The target is a flavin reductase like domain-containing protein from a Gemmatimonadota bacterium, and the sequence shown may be a single domain of it. Its site is a largely hydrophobic stretch of strands, edged by a loop and an arginine from a helix.

Target sequence: MNDAAKQAVLGAFAHGVYALTVKRQGEEHGIAVTWVSQASLDPAMVVVAVDSTSPTIELIRDAHHFAVSVLHDGQRDLAEKLGRSGGGGSQALKGIRTKPAPISGAPLLADALGWVECRVVATLPSGSHTLVLGEVVEAGLGAGG

Starting design, a minibinder of 75 residues: SDEAQLQFLKTLIAIAKLWKEDFKKGKVETDKSPKEFKKVIKAMKKSAEEVYERFKKESDDEEVIEEQREELAEI

In silico complex, binder last:
């Protein structure tokens, strides 16, 4: 396989930029994610790829809920801040304006375009990442939307 | 666009097939029973069917339409 062509083609994929957040018993994590897709229209479901080394995966499983905030172009620096360590965690959310999600309290990025709150349906290892399948249970527009 | 809709359809099909197959292999971690998880797969398949019908209405590419129908049937 031509590794240079593979990297160039995969790097050309258009992706949105998102923040995945979760809260359990006072512990909050936030990470940037780009690998988000709808998985079902009704019930609405999403799948999110999370680096398998991220401690956020364990918190997602334990919380049974997570949130995804959709970021706009003006928030690229924020997404880079969230993704710089690759692992996320509570430190990544310092200085970011958030509001609690209705069911789980997961931090919603207040200035995002919008957000979904999800109940975890399943997780699945997939190479370097773990896929998290969630059913959308709440949704809203952010101040940026 | 037809290209964006086709890629969305392919993605929905691929996701449903992956989760179905890896559930059979015991790789999926879930608190759902096998019966309940089959309903999850069925919902994914139904969503792909809905997007397929929209793609079929708007596309003139009979070869691609048939290819996607066959892929969908494998879910």
């Amino acid at each position: 396989m031509n590794d240079a062509a593979k990297q160039a083609v995969l790097g050309a994929f258009a992706h949105g930029v998102y923040a995945l957040t979760v809260k359990r018993q006072g512990e909050e994590h936030g990470i940037a994610v780009t690998w988000v897709s709808q998985a079902s229209l009704d019930p609405a479901m999403v799948v999110v790829a999370v680096d398998s080394t991220s401690p956020t995966i364990e918190l997602i499983r334990d919380a049974h809920h997570f949130a995804v905030s959709v970021l706009h172009d003006g928030q690229r620096d924020l997404a880079e801040k969230l993704g710089r360590s690759g692992g996320g965690g509570s430190q990544a959310l310092k200085g970011i304006r958030t509001k609690p999600a209705p069911i789980s309290g997961a931090p919603l990025l207040a200035d995002a375009l919008g957000w979904v709150e999800c109940r975890v349906v399943a997780t699945l290892p997939s190479g370097s990442h773990t896929l998290v399948l969630g059913e959308v249970v709440e949704a809203g527009l952010g101040a940026g939307g | 666009s037809d290209e964006a809709q086709l890629q969305f359809l392919k993605t929905l099909i691929a996701i449903a097939k992956l989760w179905k197959e890896d559930f059979k292999k015991g790789k999926v971690e879930t608190d759902k029973s096998p019966k309940e998880f089959k309903k999850v797969i069925k919902a994914m398949k139904k969503s792909a069917e809905e997007v397929y019908e929209r793609f079929k209405k708007e596309s003139d590419d009979e070869e691609v339409i048939e290819e996607q129908r066959e892929e969908l049937a494998e879910i």

All structures and outcomes described here come from computation, and none is measured by experiment.

At the start, the binder's first helix lays F8, L12 and I15 across target Q38, A39 and V47, while L18, W19 and D22 gather around target L124. In the following loop, binder E29 and T30 hydrogen bond to the backbone of the target strand running from V121 to T123. The second helix brings V40, M44 and S47 against target residues that include S40, L41 and M45. Every substitution is in the binder, and each variant is compared with the parent sequence, meaning the best design up to that point.

With T to W at position 30, the binder is expected to bind far less tightly. The loop threonine hydrogen bonds to the backbone of target V121 and rests on A122, whereas the variant cannot be placed reliably on the target. Tryptophan lacks that hydroxyl and may be too bulky to lie so close to the strand.

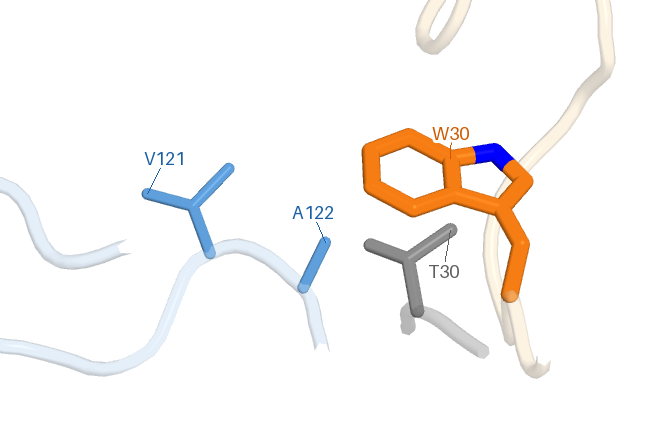
T to W at position 30 beside target V121 and A122, with the old side chain gray, the new one orange and target residues blue. Only one of the repeated predictions is pictured each time, with dashes for its possible hydrogen bonds; the text follows the consensus of the predictions, so the two can differ.

The binder bearing W to F at position 19 is predicted to outperform the parent sequence. Phenylalanine keeps the contacts with target A122, L124, L131 and L133, giving up only T123. The smaller, wholly nonpolar ring probably fits this hydrophobic patch more comfortably. This variant becomes the parent sequence.

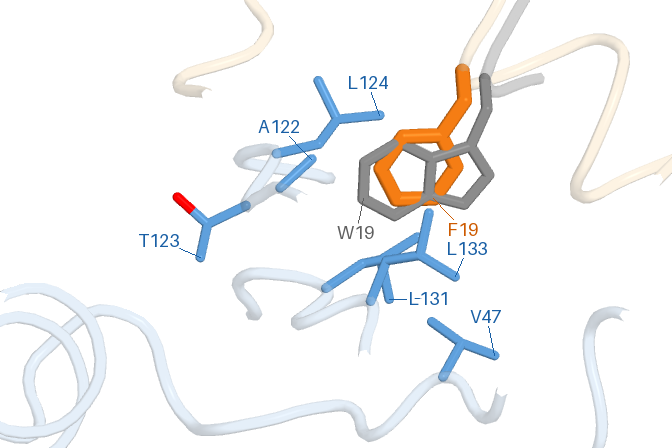
W to F at position 19, with target V47, A122, T123, L124, L131 and L133.

Modelling F to N at position 8 suggests much poorer binding. In the parent sequence, this ring on the first helix lies against target Q38 and L41. Asparagine finds no lasting partner, and binder I15 also loses target A39. A short polar amide seems unable to cover the surface that the ring shields from water.

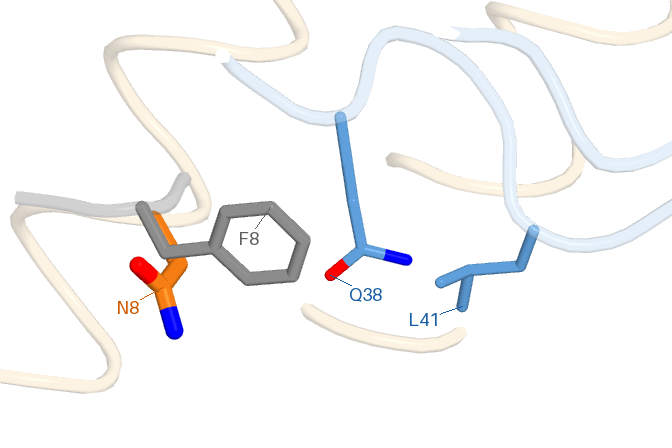
F to N at position 8, with target Q38 and L41.

For E to F at position 29 together with F to L at position 37, predicted affinity falls sharply. Binder E29 forms a salt bridge with target R61 and a backbone hydrogen bond with T123, while binder F37 touches target A122. The variant has no dependable bound arrangement. Losing the charge pair is a plausible cause, but this variant isolates neither substitution.

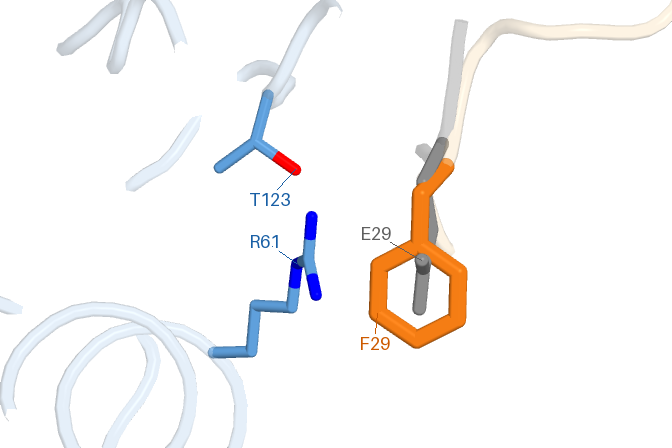
E to F at position 29, with target R61 and T123.

A variant combining D to A at position 2 and K to L at position 32 is computed to bind more tightly than the parent sequence. Position 2 has no stable target contact in either form, and the loop leucine only grazes target V121, on which the lysine rests. The contacts do not explain the gain or show which substitution supplies it. Both are carried forward.

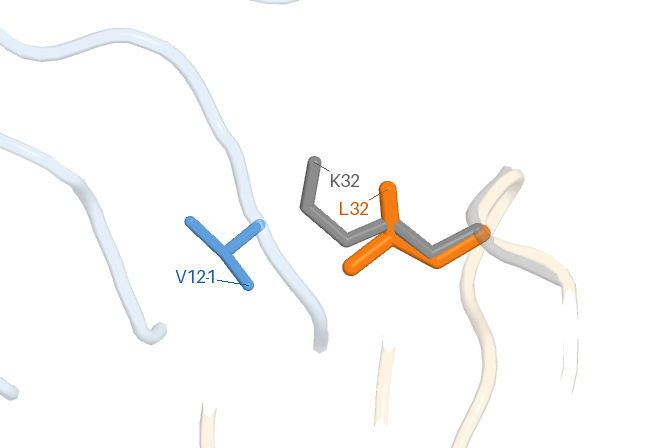
K to L at position 32, with target V121.

With A to I at position 43 and E to I at position 58, the binder is expected to bind about as tightly as before. Alanine skims target S40, D42, P43 and M45, whereas isoleucine settles on P43. Position 58 stays out of the interface, and binder M44 loses target L133. Neither substitution is kept.

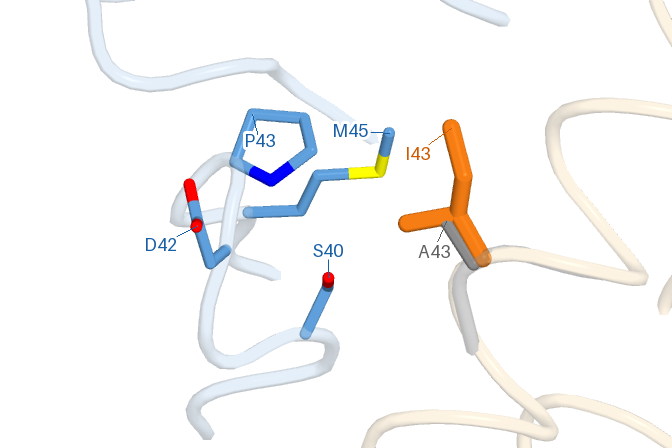
A to I at position 43, with target S40, D42, P43 and M45.

The binder bearing E to P at position 29 and V to E at position 51 is predicted to fall far short of the parent sequence, and no trustworthy complex emerges. Proline has neither the charge to pair with target R61 nor a backbone NH to offer the strand at T123. Glutamate, meanwhile, puts a charge where valine brushes target L41. Either could be responsible.

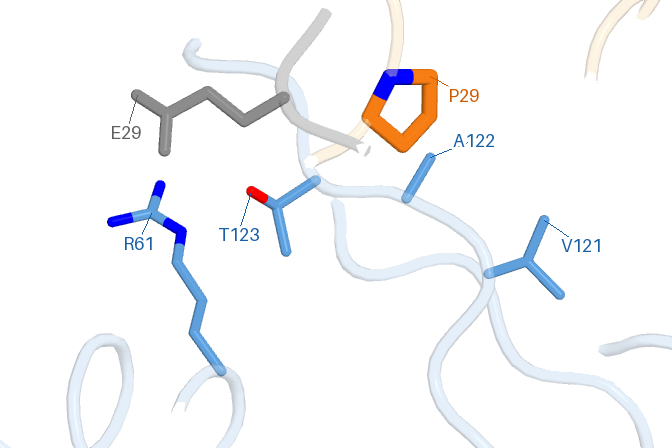
E to P at position 29, with the variant laid onto the earlier design's pose beside target R61, V121, A122 and T123.

On its own, A to I at position 43 is predicted to leave binding essentially unchanged. Isoleucine again turns glancing contacts into firmer packing against target P43. Extra hydrophobic bulk at this target loop appears to be tolerated without reward, and the parent sequence keeps alanine.

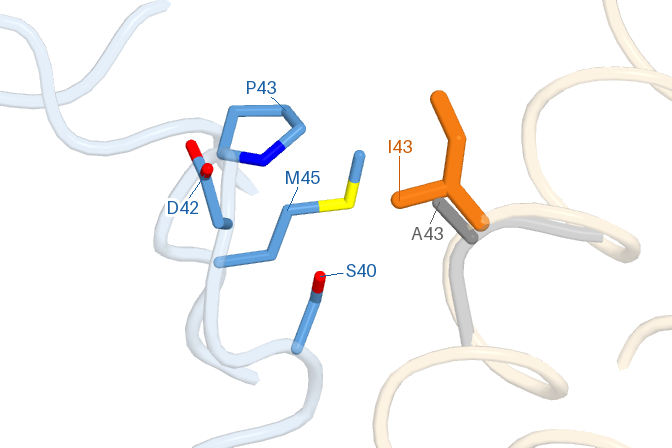
A to I at position 43, with target S40, D42, P43 and M45.

Modelling K to E at position 24 suggests about the same binding. Neither side chain at this position on the first helix makes steady contact with the target, which probably explains why reversing the charge matters so little. Lysine stays.

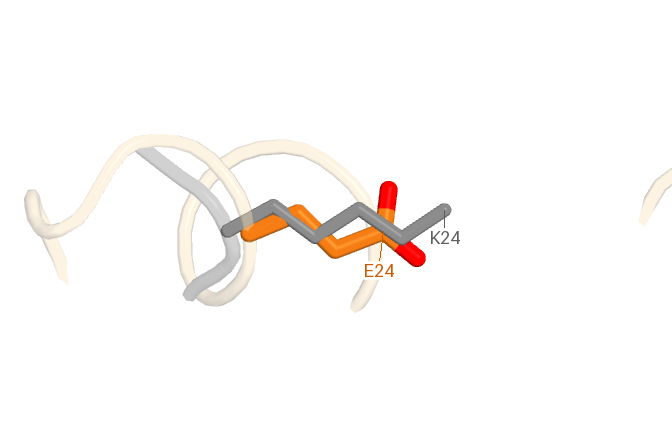
K to E at position 24, with the old binder laid onto the new pose and no target residue close enough to draw.

For F to M at position 19 with V to Y at position 40, predicted affinity is greatly diminished. Methionine holds target L124 and L133 but loses L131. Tyrosine keeps valine's partners, target M45 and V121, and adds P43 and a hydrogen bond to E135. Elsewhere, the gains include a hydrogen bond from binder D31 to target H64, while binder I15 and M44 lose target A39 and L133, respectively. New contacts at the rim may not compensate for disturbed central packing, though the two substitutions cannot be separated.

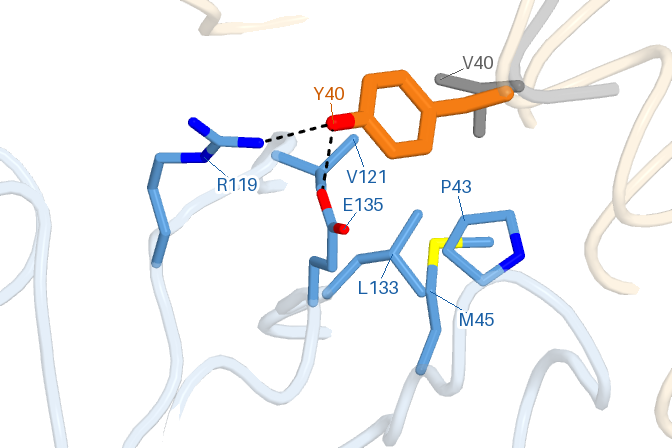
V to Y at position 40, with target P43, M45, R119, V121, L133 and E135.

A variant with F to M at position 37 is computed to be on par with the parent sequence. The flexible methionine lies against target A122, which the ring scarcely reaches, but binder M44 loses target L133. These small shifts may offset each other, and the substitution is not adopted.

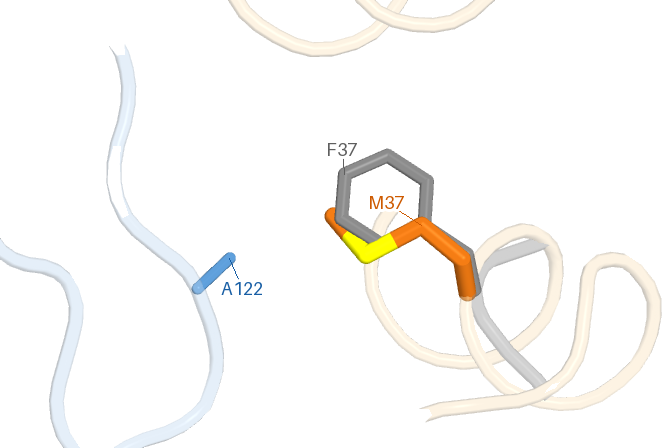
F to M at position 37, with target A122.

With L to Y at position 12, the binder is expected to bind less tightly. Leucine sits on target A39, while tyrosine spreads over Q38, A39, S40 and L41. Binder F8, a helical turn away, loses its own hold on target Q38 and L41. The larger ring appears to gain its contacts by displacing a useful neighbor.

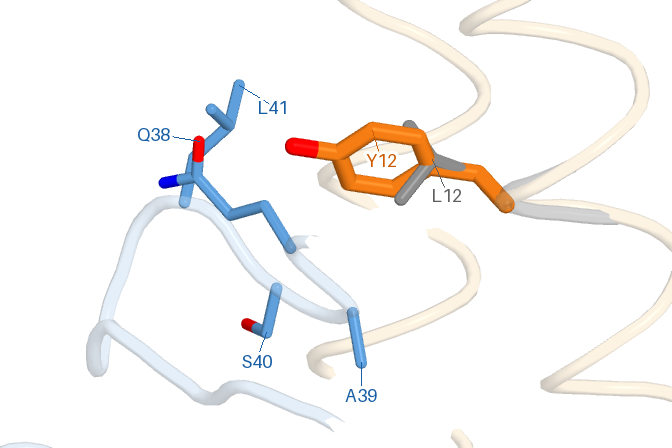
L to Y at position 12, with target Q38, A39, S40 and L41.

The binder bearing V to L at position 40 is predicted to underperform the parent sequence by a wide margin. Both side chains contact target M45 and V121, but binder M44 shifts from target L133 to M45. The L133 contact also disappears in variants with unchanged predictions, so it cannot alone explain the drop. The longer leucine may crowd the seating of the second helix.

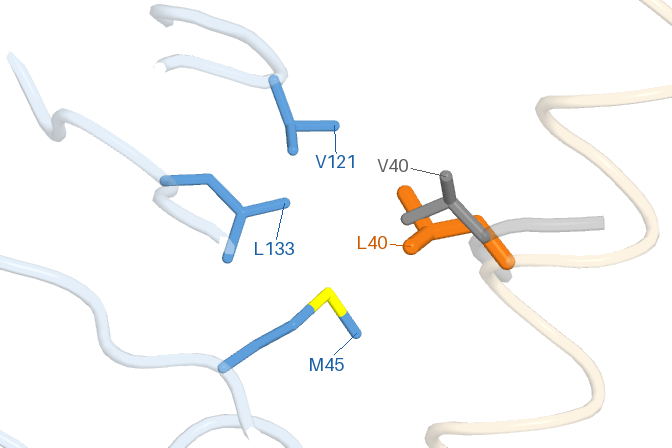
V to L at position 40, with target M45, V121 and L133.

Modelling F to L at position 37 with E to Y at position 50 suggests far poorer binding. In the parent sequence, these residues of the second helix graze target A122 and lie against target L41, respectively. The variant yields no reliable complex, so its contacts cannot explain the loss. Both variants carrying leucine at position 37 fare badly, but each has a second substitution that could be the cause.

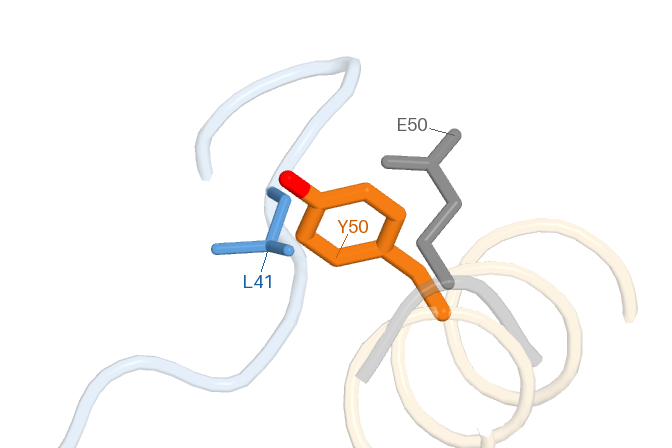
E to Y at position 50, with target L41.

Together, F to W at position 19 and K to P at position 27 are predicted to make a much poorer binder. Tryptophan regains target A122 and T123, and proline presses on L124, which lysine only brushes. Despite some added packing from the second helix, binder I15 loses target V47 and binder V28 loses target L124. The earlier comparison at position 19 suggests that tryptophan contributes to the loss, and proline may add to it by constraining the loop.

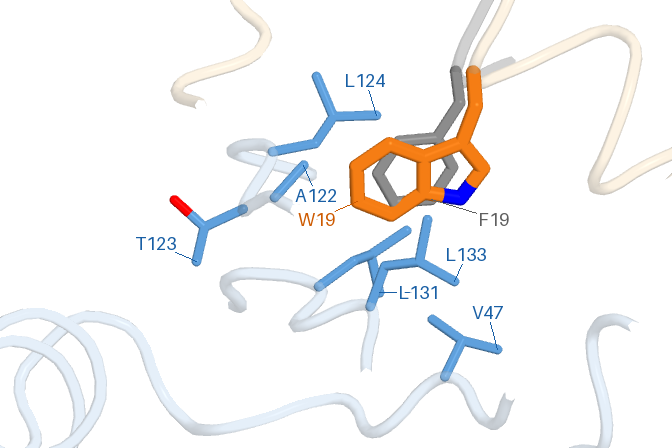
F to W at position 19, with target V47, A122, T123, L124, L131 and L133.

For L to S at position 12, predicted affinity drops steeply. Serine hardly reaches target A39, which leucine covers. Binder I15 also loses A39, and binder S47 loses its hydrogen bond and packing with target S40. New contacts from binder F8, D31 and A43 apparently cannot make up for the gap left by a small polar side chain.

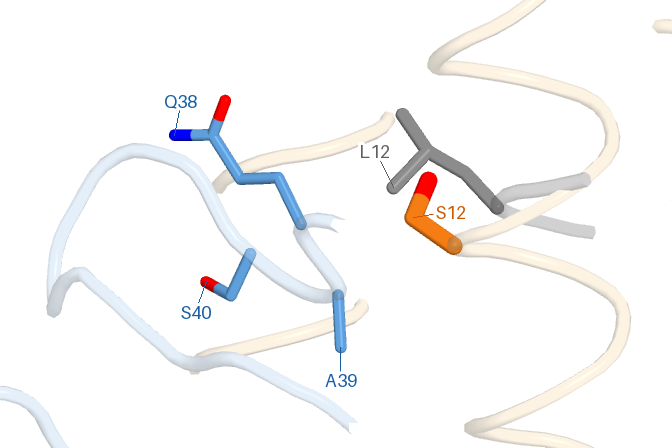
L to S at position 12, with target Q38, A39 and S40.

A variant with D to G at position 22 is computed to bind more tightly than the parent sequence. Aspartate lies against target L124, whereas glycine only skims it. Binder L18 loses L124, and binder I15 gains target W35. Removing a charge from beside a hydrophobic residue may help, as may a small resettling of the first helix. The substitution is carried forward.

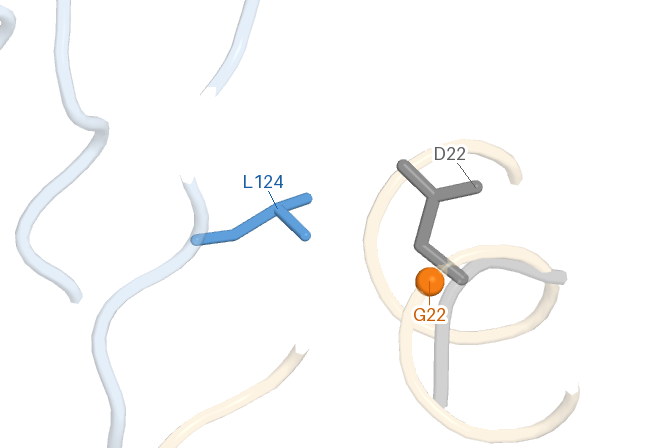
D to G at position 22, with target L124.

With I to F at position 15, the binder is expected to bind less tightly. The ring keeps isoleucine's contacts with target A39 and V47 but trades W35 for S37, and binder M44 loses target L133. The compact, branched isoleucine probably fits better between the first helix and these strands.

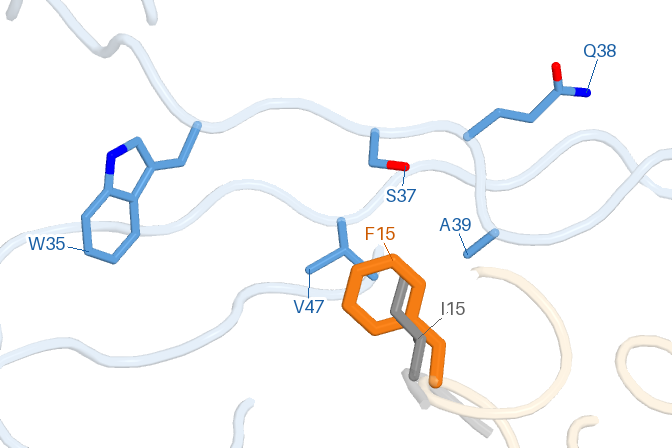
I to F at position 15, with target W35, S37, Q38, A39 and V47.

The binder bearing L to M at position 32 is predicted to perform like the parent sequence. Methionine rests on target V121, which leucine only grazes, and binder F37 gains target A122. This added packing at the edge of the site seems to count for little, and leucine stays.

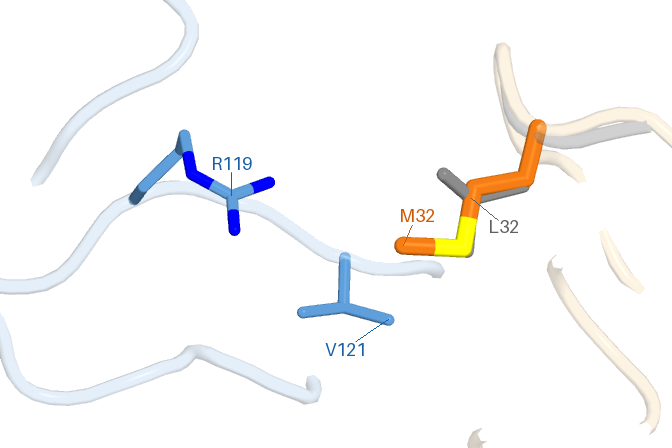
L to M at position 32, with target R119 and V121.

The best design overall carries D to A at position 2, W to F at position 19, D to G at position 22 and K to L at position 32. It is predicted to bind far better than the starting design, with a confidently modelled interface.

Final design: SAEAQLQFLKTLIAIAKLFKEGFKKGKVETDLSPKEFKKVIKAMKKSAEEVYERFKKESDDEEVIEEQREELAEI

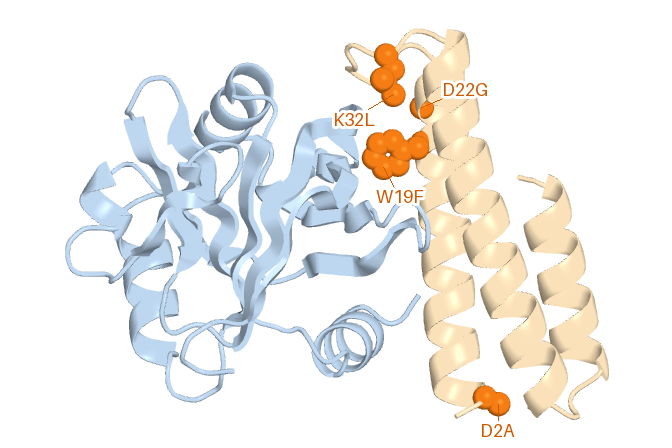
The whole final complex, with the target pale blue, the binder pale orange and the side chains that differ from the start as orange spheres.

The predictions favor closely sized hydrophobic side chains along the binder's first helix: phenylalanine at 8 over target Q38 and L41, leucine at 12 on A39, isoleucine at 15 against W35, A39 and V47, and phenylalanine at 19 among A122, L124, L131 and L133. At position 22, beside target L124, they prefer glycine to aspartate.

In the loop, the favored design keeps binder V28 on target L124, an acidic residue at 29 paired with target R61, and a small hydroxyl side chain at 30 bonded to the backbone of target V121. On the second helix, position 40 does best with a compact valine against target M45 and V121. Binder M44 covers target A39 and L133, and binder S47 hydrogen bonds to target S40 and L41, though neither position is varied.

The predictions argue against small polar residues at 8 and 12 and against extra bulk at 12, 15, 19, 30 and 40, even when it adds contacts. Replacing binder E29 or putting proline in the loop also looks risky, although that evidence comes only from paired substitutions.